# Editing a minibinder against a Lichenicola PaaI family thioesterase

The target is a PaaI family thioesterase from Lichenicola.

Target sequence: MPDIGTTPPPAGFVRLPMAGVADFTARNLPLHVRTEDGHLIGGFRVGAEHCNPAGTCHGGMIATFCDILLAFGGMFEGRLETMILPTISLSIDYLAPARPGAWMEARADIIKTTRTMLFAQAVLHTDGAASARVNGVFKVPKPDPSAIDTGAWLRGLLGV

Starting binder sequence: MKIKEIIEEADKMDLEELAELAKELLKYSDNVSKERKKSLSAGISFYDFQKKRNGLEDPEYREFLKEFLRQVLRNFLENLEKRKKK

Here is the predicted structure of the unmutated complex.
Amino acid sequence: MPDIGTTPPPAGFVRLPMAGVADFTARNLPLHVRTEDGHLIGGFRVGAEHCNPAGTCHGGMIATFCDILLAFGGMFEGRLETMILPTISLSIDYLAPARPGAWMEARADIIKTTRTMLFAQAVLHTDGAASARVNGVFKVPKPDPSAIDTGAWLRGLLGV
Amino acid sequence: MKIKEIIEEADKMDLEELAELAKELLKYSDNVSKERKKSLSAGISFYDFQKKRNGLEDPEYREFLKEFLRQVLRNFLENLEKRKKK
């Protein structure tokens, strides 16, 4: 099994220090981000620990990536003054398997934000080929100026 | 001290020193946009949350937080330098 920790992410990606903000995420998703044209792009390298016994990335792991990517994308673009966006729904079509060592990435496309709801989508690419598509609906919480503002620190990290 | 020198010093700082530098820059940076102040403040809040919730004893996690704060600070300081040229 190749050591996936030695393969760098594609150019422009920054590793997120996710521990403590989302303990599940920090333990399971080595999330990297970049920005392009004002949109958030997220990615991670598939590890053996993400895979089912058949050696392909678990659909639930892909769903975890989608959930976090779309929420972070919404907070990155929307100035929502919240630490999290609670998920209402995710709908995922799995188009191709992903194997250990593959790079999976997607651009979060924010379709609509209302006072209480955020609608987003993405097409996931694994090593450049379309591998899944997702639509997500999220609750937009009441803004809380005292909360950790995830969008704000993502923008600070990415210099935008 | 020039902004470039501050960035170089930040690369040598321990995590607690980086957090203090960020707080001082937030306090005394009058010529930055509200968005940049908000981004730096959010980074500081993230650090304070991690410190309170998880402690800072894990060396690998300390390194992640140091790199996070360095990147946020670098971007903040480089933006500040651009505004001074205008």

Every structure and every effect on binding described here is computed, not measured.

## Asparagine in place of Phe68

As a variant of the starting design, the binder with asparagine in place of Phe68 is predicted to bind more strongly. The phenylalanine, on the binder's fourth helix, lies against the target's Pro17 and Trp153. Asparagine gives up Trp153 but keeps Pro17, meets Leu157 and hydrogen-bonds to the backbone of the target's Arg15. A small amide probably suits this spot because it can satisfy exposed loop backbone, which a phenyl ring cannot. This variant becomes the running best.

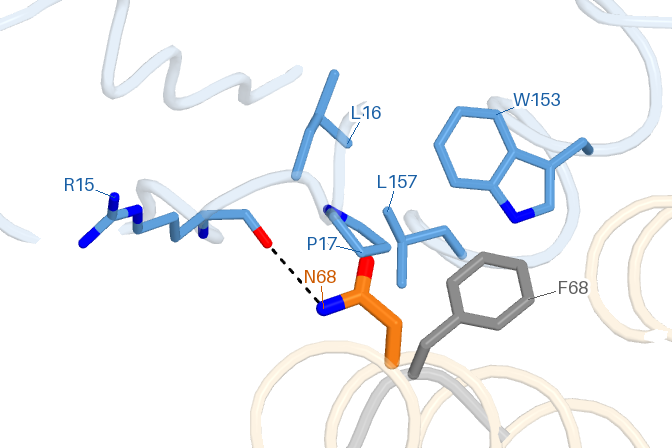
Asparagine in place of Phe68, near Arg15, Pro17, Trp153 and Leu157, with the old side chain gray, the new one orange and the target's residues blue. In every panel, a dashed line is a polar contact in that particular model; the discussion ignores those that don't recur across predictions.

## Phenylalanine in place of Ser39, leucine in place of Arg53, glutamine in place of Asn75

With phenylalanine in place of Ser39, leucine in place of Arg53 and glutamine in place of Asn75, predicted binding drops sharply. The binder can no longer be placed reliably, so there are no new contacts to read. In the running best, Ser39 hydrogen-bonds to the backbone of the target's Ala152, and Asn75 to that of Gly156 and Leu157, while Arg53 has no consistent partner. Larger side chains could spoil those close approaches, but the edits cannot be separated.

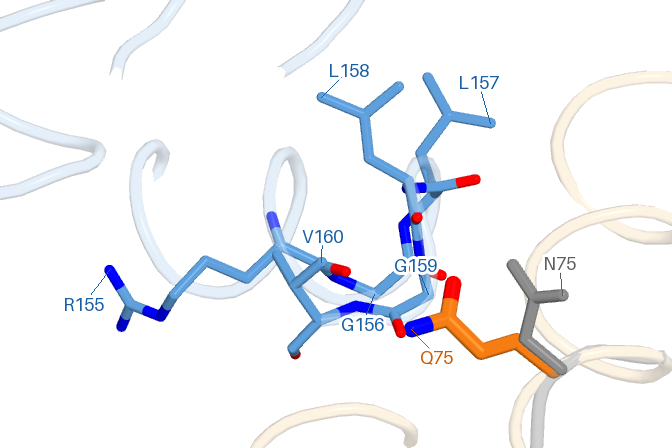
Glutamine in place of Asn75, overlaid on the earlier pose, near target residues Arg155 to Val160.

## Phenylalanine in place of Asp58, tyrosine in place of Asn75

The computed effect of phenylalanine in place of Asp58 and tyrosine in place of Asn75 is strongly unfavorable. Again no dependable pose emerges. Asp58 sits in a binder loop with no lasting hold on the target, so I suspect the loss of Asn75 and its backbone hydrogen bonds, though neither variant changes that residue alone.

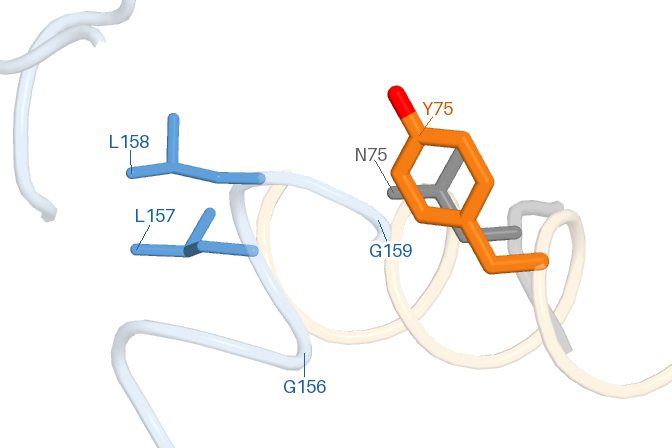
Tyrosine in place of Asn75, near target residues Gly156 to Gly159.

## Leucine in place of Ala42

As a variant of the running best, the binder with leucine in place of Ala42 is predicted to bind far more weakly. The alanine, on the binder's third helix, rests against Ala152 and Trp153 of a target helix. With leucine the docking becomes uncertain, which suggests room for a methyl group and little more.

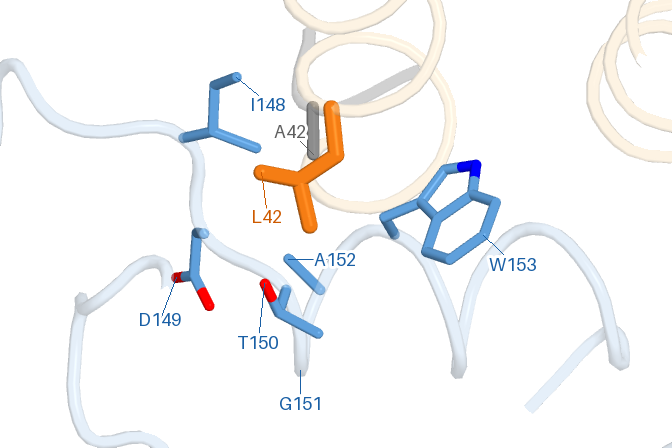
Leucine in place of Ala42, overlaid on the earlier pose, near the target's Asp149, Ala152 and Trp153.

## Serine in place of Arg53

With serine in place of Arg53, modelled binding stays about where it was. The arginine has no regular partner, and serine only grazes the target's Gly20. The binder's Ser39 gains a hydrogen bond to the backbone of Gly156, without evident benefit. Position 53 seems to contribute little here, and the running best keeps arginine.

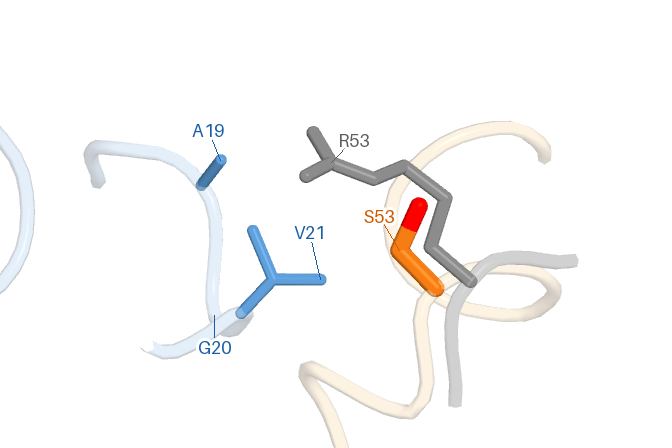
Serine in place of Arg53, near the target's Ala19, Gly20 and Val21.

## Glutamine in place of Glu35, tyrosine in place of Arg53, glutamate in place of Leu65

The predicted effect of glutamine in place of Glu35, tyrosine in place of Arg53 and glutamate in place of Leu65 is heavily unfavorable. Glu35 forms salt bridges with the target's Arg79 and Arg155, which neutral glutamine trades for a hydrogen bond to the backbone of Val160. Leu65 covers the target's Pro17, whereas glutamate scarcely reaches it, and the binder's Phe46 loses that proline too. Tyr53 finds no stable partner. Either the lost charge pairing or the poorer nonpolar cover could be responsible.

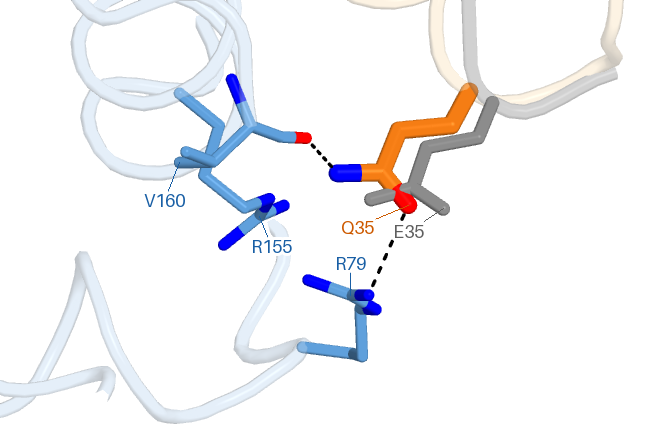
Glutamine in place of Glu35, near the target's Arg79, Arg155 and Val160.

## Glutamate in place of Ala42

The variant with glutamate in place of Ala42 is expected to be a much weaker binder than the running best. Alanine's snug fit against the target's Ala152 and Trp153 gives way to a complex with no settled arrangement. Since a nonpolar and a charged replacement fare alike, size is the likeliest common cause.

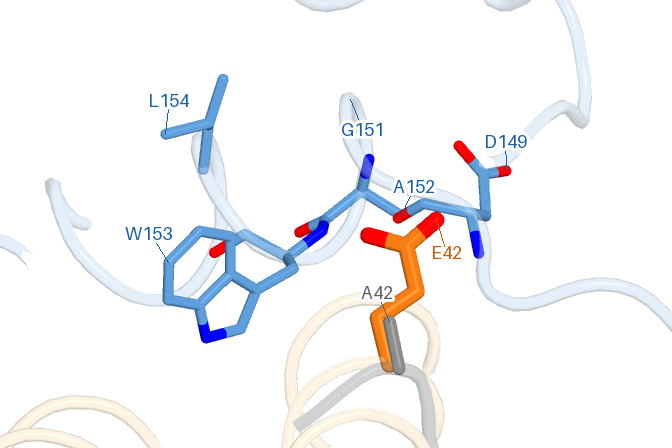
Glutamate in place of Ala42, overlaid on the earlier pose, near the target's Asp149, Ala152 and Trp153.

## Phenylalanine in place of Tyr61, tyrosine in place of Phe64

With phenylalanine in place of Tyr61 and tyrosine in place of Phe64, predicted binding goes up. In effect, a hydroxyl moves one turn along the fourth helix. The ring at 61 shifts from the target's Ala19 and Gly20 onto Pro17. The ring at 64 stays against Arg15 and Pro17 and adds a hydrogen bond to Arg15. Either change could help, and both pass into the running best.

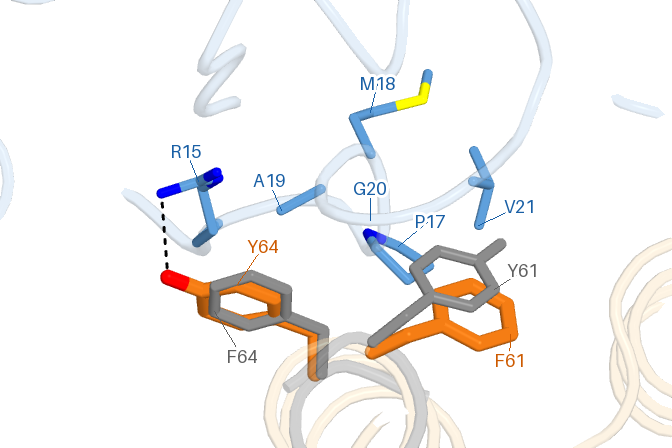
Phenylalanine in place of Tyr61 and tyrosine in place of Phe64, near the target's Arg15, Pro17, Ala19 and Gly20.

## Tyrosine in place of Glu60

The computed effect of tyrosine in place of Glu60 is essentially nil. The glutamate makes no persistent contact, while tyrosine reaches Pro2 near the target's N-terminus. Chain ends are often mobile, which may be why the added contact is worth so little. The edit is not kept.

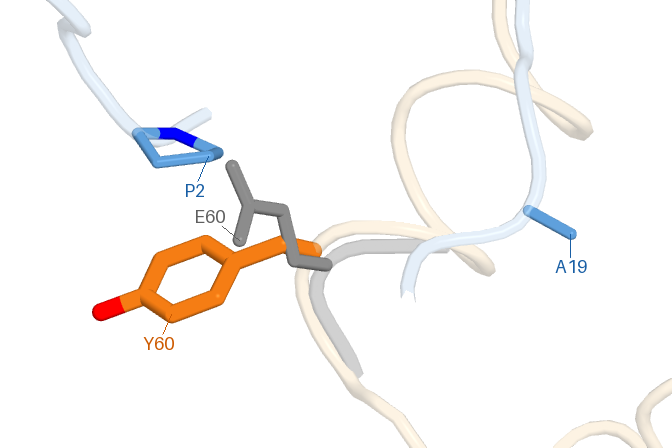
Tyrosine in place of Glu60, near the target's Pro2 and Ala19.

## Glycine in place of Ser39, lysine in place of Phe49

The variant with glycine in place of Ser39 and lysine in place of Phe49 is predicted to bind about as well as the running best. Glycine loses serine's hydrogen bond to the target's Ala152. Lysine retains phenylalanine's contact with Ile148, presumably through its aliphatic stem, but not with Met83. The binder's Ala42 also slips off Ala152, while its Glu35, Ser45 and Phe46 settle against Arg155, Ile148 and Ala19, respectively. Gains may offset losses, and the running best stands.

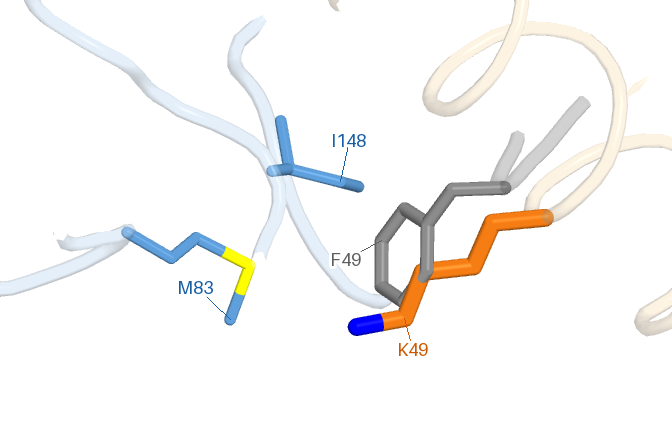
Lysine in place of Phe49, near the target's Met83 and Ile148.

## Threonine in place of Ser45, glycine in place of Phe61

With threonine in place of Ser45 and glycine in place of Phe61, modelled binding falls steeply. Threonine meets the target's Ile148 more fully than serine does, but glycine leaves Pro17 almost untouched where the ring had been. The binder's Ser39 and Val72 gain contact with Gly156, and its Asn75 loses the bond to Leu157. I would suspect the glycine, which both removes nonpolar surface and tends to destabilize helices, though it is not tested alone.

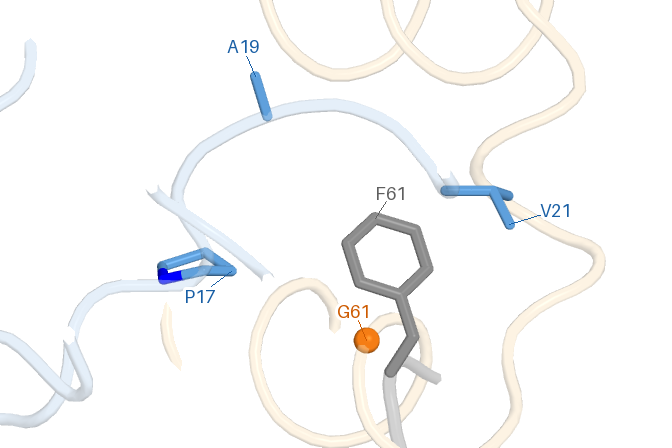
Glycine in place of Phe61, near the target's Pro17, Ala19 and Val21.

## Tryptophan in place of Phe46, methionine in place of Phe61

The predicted effect of tryptophan in place of Phe46 and methionine in place of Phe61 is unfavorable. Phe46 spans the target's Pro17 and Trp153. Tryptophan keeps Trp153 but leaves the proline for Met83 and Ile148, while Met61 stays on Pro17. Further contacts appear at the target's Arg155 and Gly156, so the contacts alone do not explain the decline. The indole may be too bulky, or methionine a poorer cover for proline.

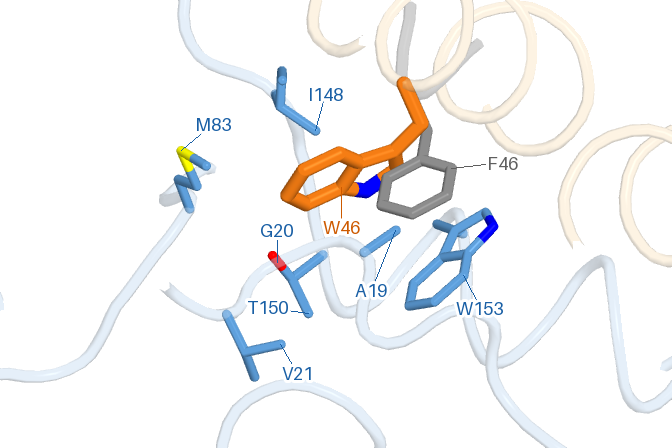
Tryptophan in place of Phe46, near the target's Met83, Ile148 and Trp153.

## Glutamine in place of Glu35, leucine in place of Arg36, tryptophan in place of Lys38

The variant with glutamine in place of Glu35, leucine in place of Arg36 and tryptophan in place of Lys38 is predicted to bind far more weakly than the running best. The original residues pair with the target's Arg79, the backbone of Val160 and Glu81, respectively. With all their charges removed, no trustworthy pose remains. This polar cluster probably helps register the third helix, although individual contributions are unresolved.

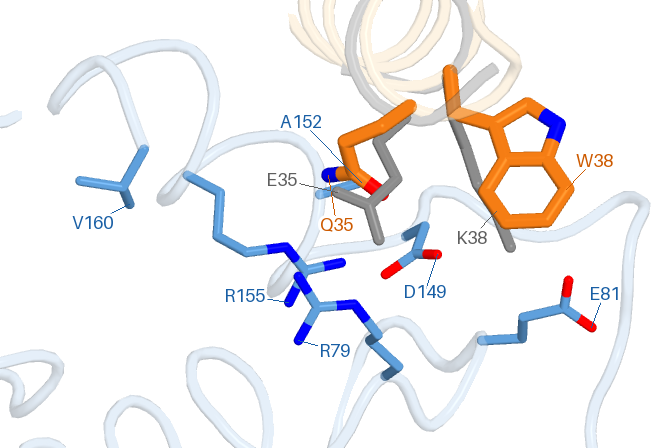
Tryptophan in place of Lys38 and glutamine in place of Glu35, overlaid on the earlier pose, near the target's Arg79, Glu81, Arg155 and Val160.

## Glutamine in place of Arg53

With glutamine in place of Arg53, computed binding hardly moves. Arginine now brushes the target's Asp23, and glutamine engages nothing consistently. The binder's Asn68 switches its hydrogen bond from the Arg15 backbone to Trp153. As with serine, the position looks tolerant, and the running best is unchanged.

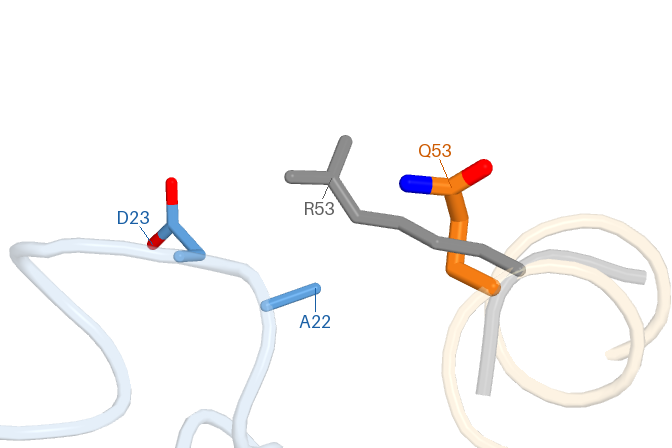
Glutamine in place of Arg53, near the target's Ala22 and Asp23.

## Histidine in place of Asn54

The modelled effect of histidine in place of Asn54 is severely unfavorable. The asparagine hydrogen-bonds to the backbone of the target's Ala22. Histidine loses that bond and only skims Asp23, and the binder's Phe61 comes off Pro17. The bulkier ring may disturb how this whole target loop is seated.

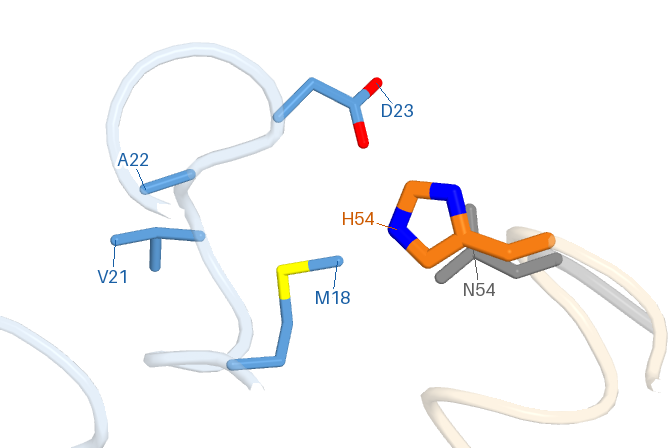
Histidine in place of Asn54, near the target's Met18, Val21, Ala22 and Asp23.

## Methionine in place of Phe46

As a variant of the running best, the binder with methionine in place of Phe46 is predicted to bind more strongly. Methionine keeps the target's Trp153 and lets go of Pro17, so added contact is not the explanation. A slimmer, flexible side chain may fit more easily beside the indole, consistent with the decline in the Trp46 variant. The edit is carried forward.

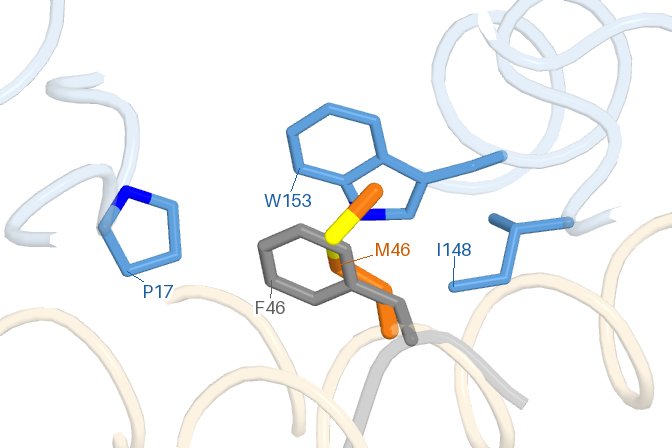
Methionine in place of Phe46, near the target's Pro17, Ile148 and Trp153.

## Aspartate in place of Glu35, isoleucine in place of Tyr64, methionine in place of Gln71

With aspartate in place of Glu35, isoleucine in place of Tyr64 and methionine in place of Gln71, predicted binding rises. Aspartate keeps the salt bridge to the target's Arg79 but not to Arg155. Isoleucine stays against Arg15 and Pro17 without tyrosine's hydrogen bond, so that bond appears dispensable. Methionine adds Val14 to glutamine's contact with Leu157, a sensible nonpolar match.

Elsewhere, the binder's Ser45 meets Ile148, its Gln50 meets Pro17 and its Arg53 forms a salt bridge with Asp23. No single edit can claim the gain, and all three join the running best.

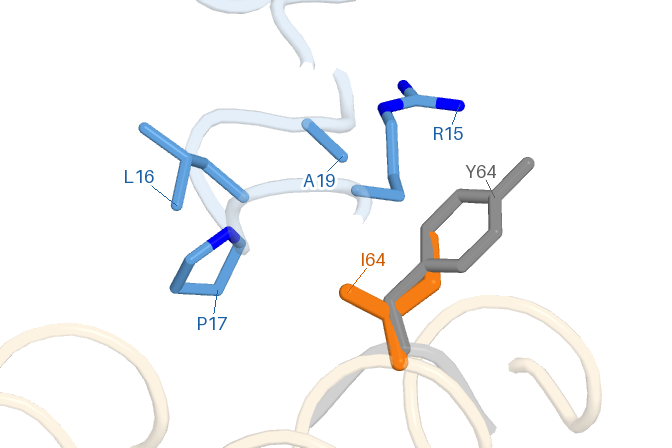
Isoleucine in place of Tyr64, near the target's Arg15, Leu16, Pro17 and Ala19.

## Tyrosine in place of Gln50

The computed effect of tyrosine in place of Gln50 is unfavorable. Glutamine lies against the target's Pro17, whereas tyrosine hydrogen-bonds to its backbone. The binder's Ser39, Met46 and Ile64 gain contacts with Gly156, Ile148 and Leu16, respectively, but its Arg53 loses both Ala22 and the salt bridge to Asp23. The larger ring may shift the loop at a net cost, and the edit is dropped.

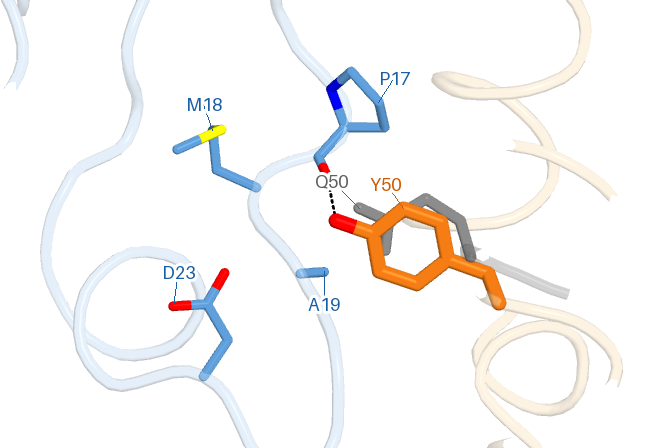
Tyrosine in place of Gln50, near the target's Pro17, Met18, Ala19 and Asp23.

## The final design and what the target wants

The best design carries Asp35, Met46, Phe61, Ile64, Asn68 and Met71. It is predicted to bind far better than the starting design, with a confidently modelled interface.

Final binder sequence: MKIKEIIEEADKMDLEELAELAKELLKYSDNVSKDRKKSLSAGISMYDFQKKRNGLEDPEFREILKENLRMVLRNFLENLEKRKKK

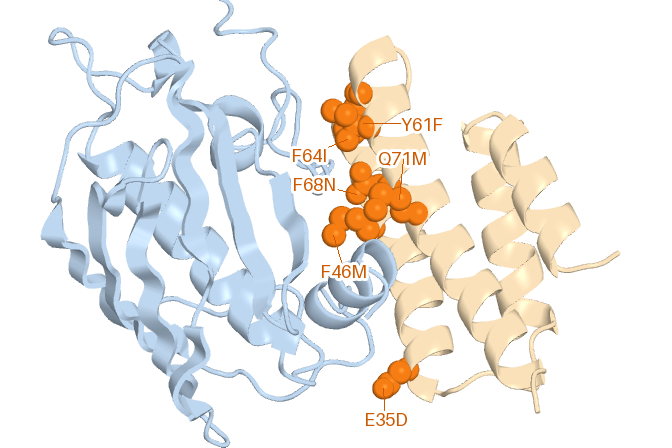
The whole final complex, with the target pale blue, the binder pale orange and the side chains that differ from the start as orange spheres.

The predictions favor nonpolar cover for the target's Pro17 and the nearby Trp153 and Leu157. On the binder, that means Phe61, Ile64 and Leu65 around the proline, flexible methionine at 46 against the tryptophan, and Met71 and Val72 against the leucine. Position 42 is best left as alanine.

They also favor compact amides facing exposed target backbone: the binder's Asn54 at the loop spanning Ala19 to Ala22, Asn68 at Arg15, and Asn75 at Gly156 and Leu157. An acid at binder position 35 and lysine at 38 complement the target's Arg79 and Glu81, with the binder's Arg36 reaching Val160. Support for positions 35, 36, 38, 61, 64, 65, 71 and 75 comes from combined edits only, and for 72 from its contacts alone.

Binder positions 53 and 60 look permissive where tested, as does the pairing of Gly39 with Lys49. The predictions argue against extra bulk at 42, 50 and 54 and, less directly, against enlarging 46 or 75, uncovering the target's Pro17, or neutralizing the binder's charged cluster at 35, 36 and 38.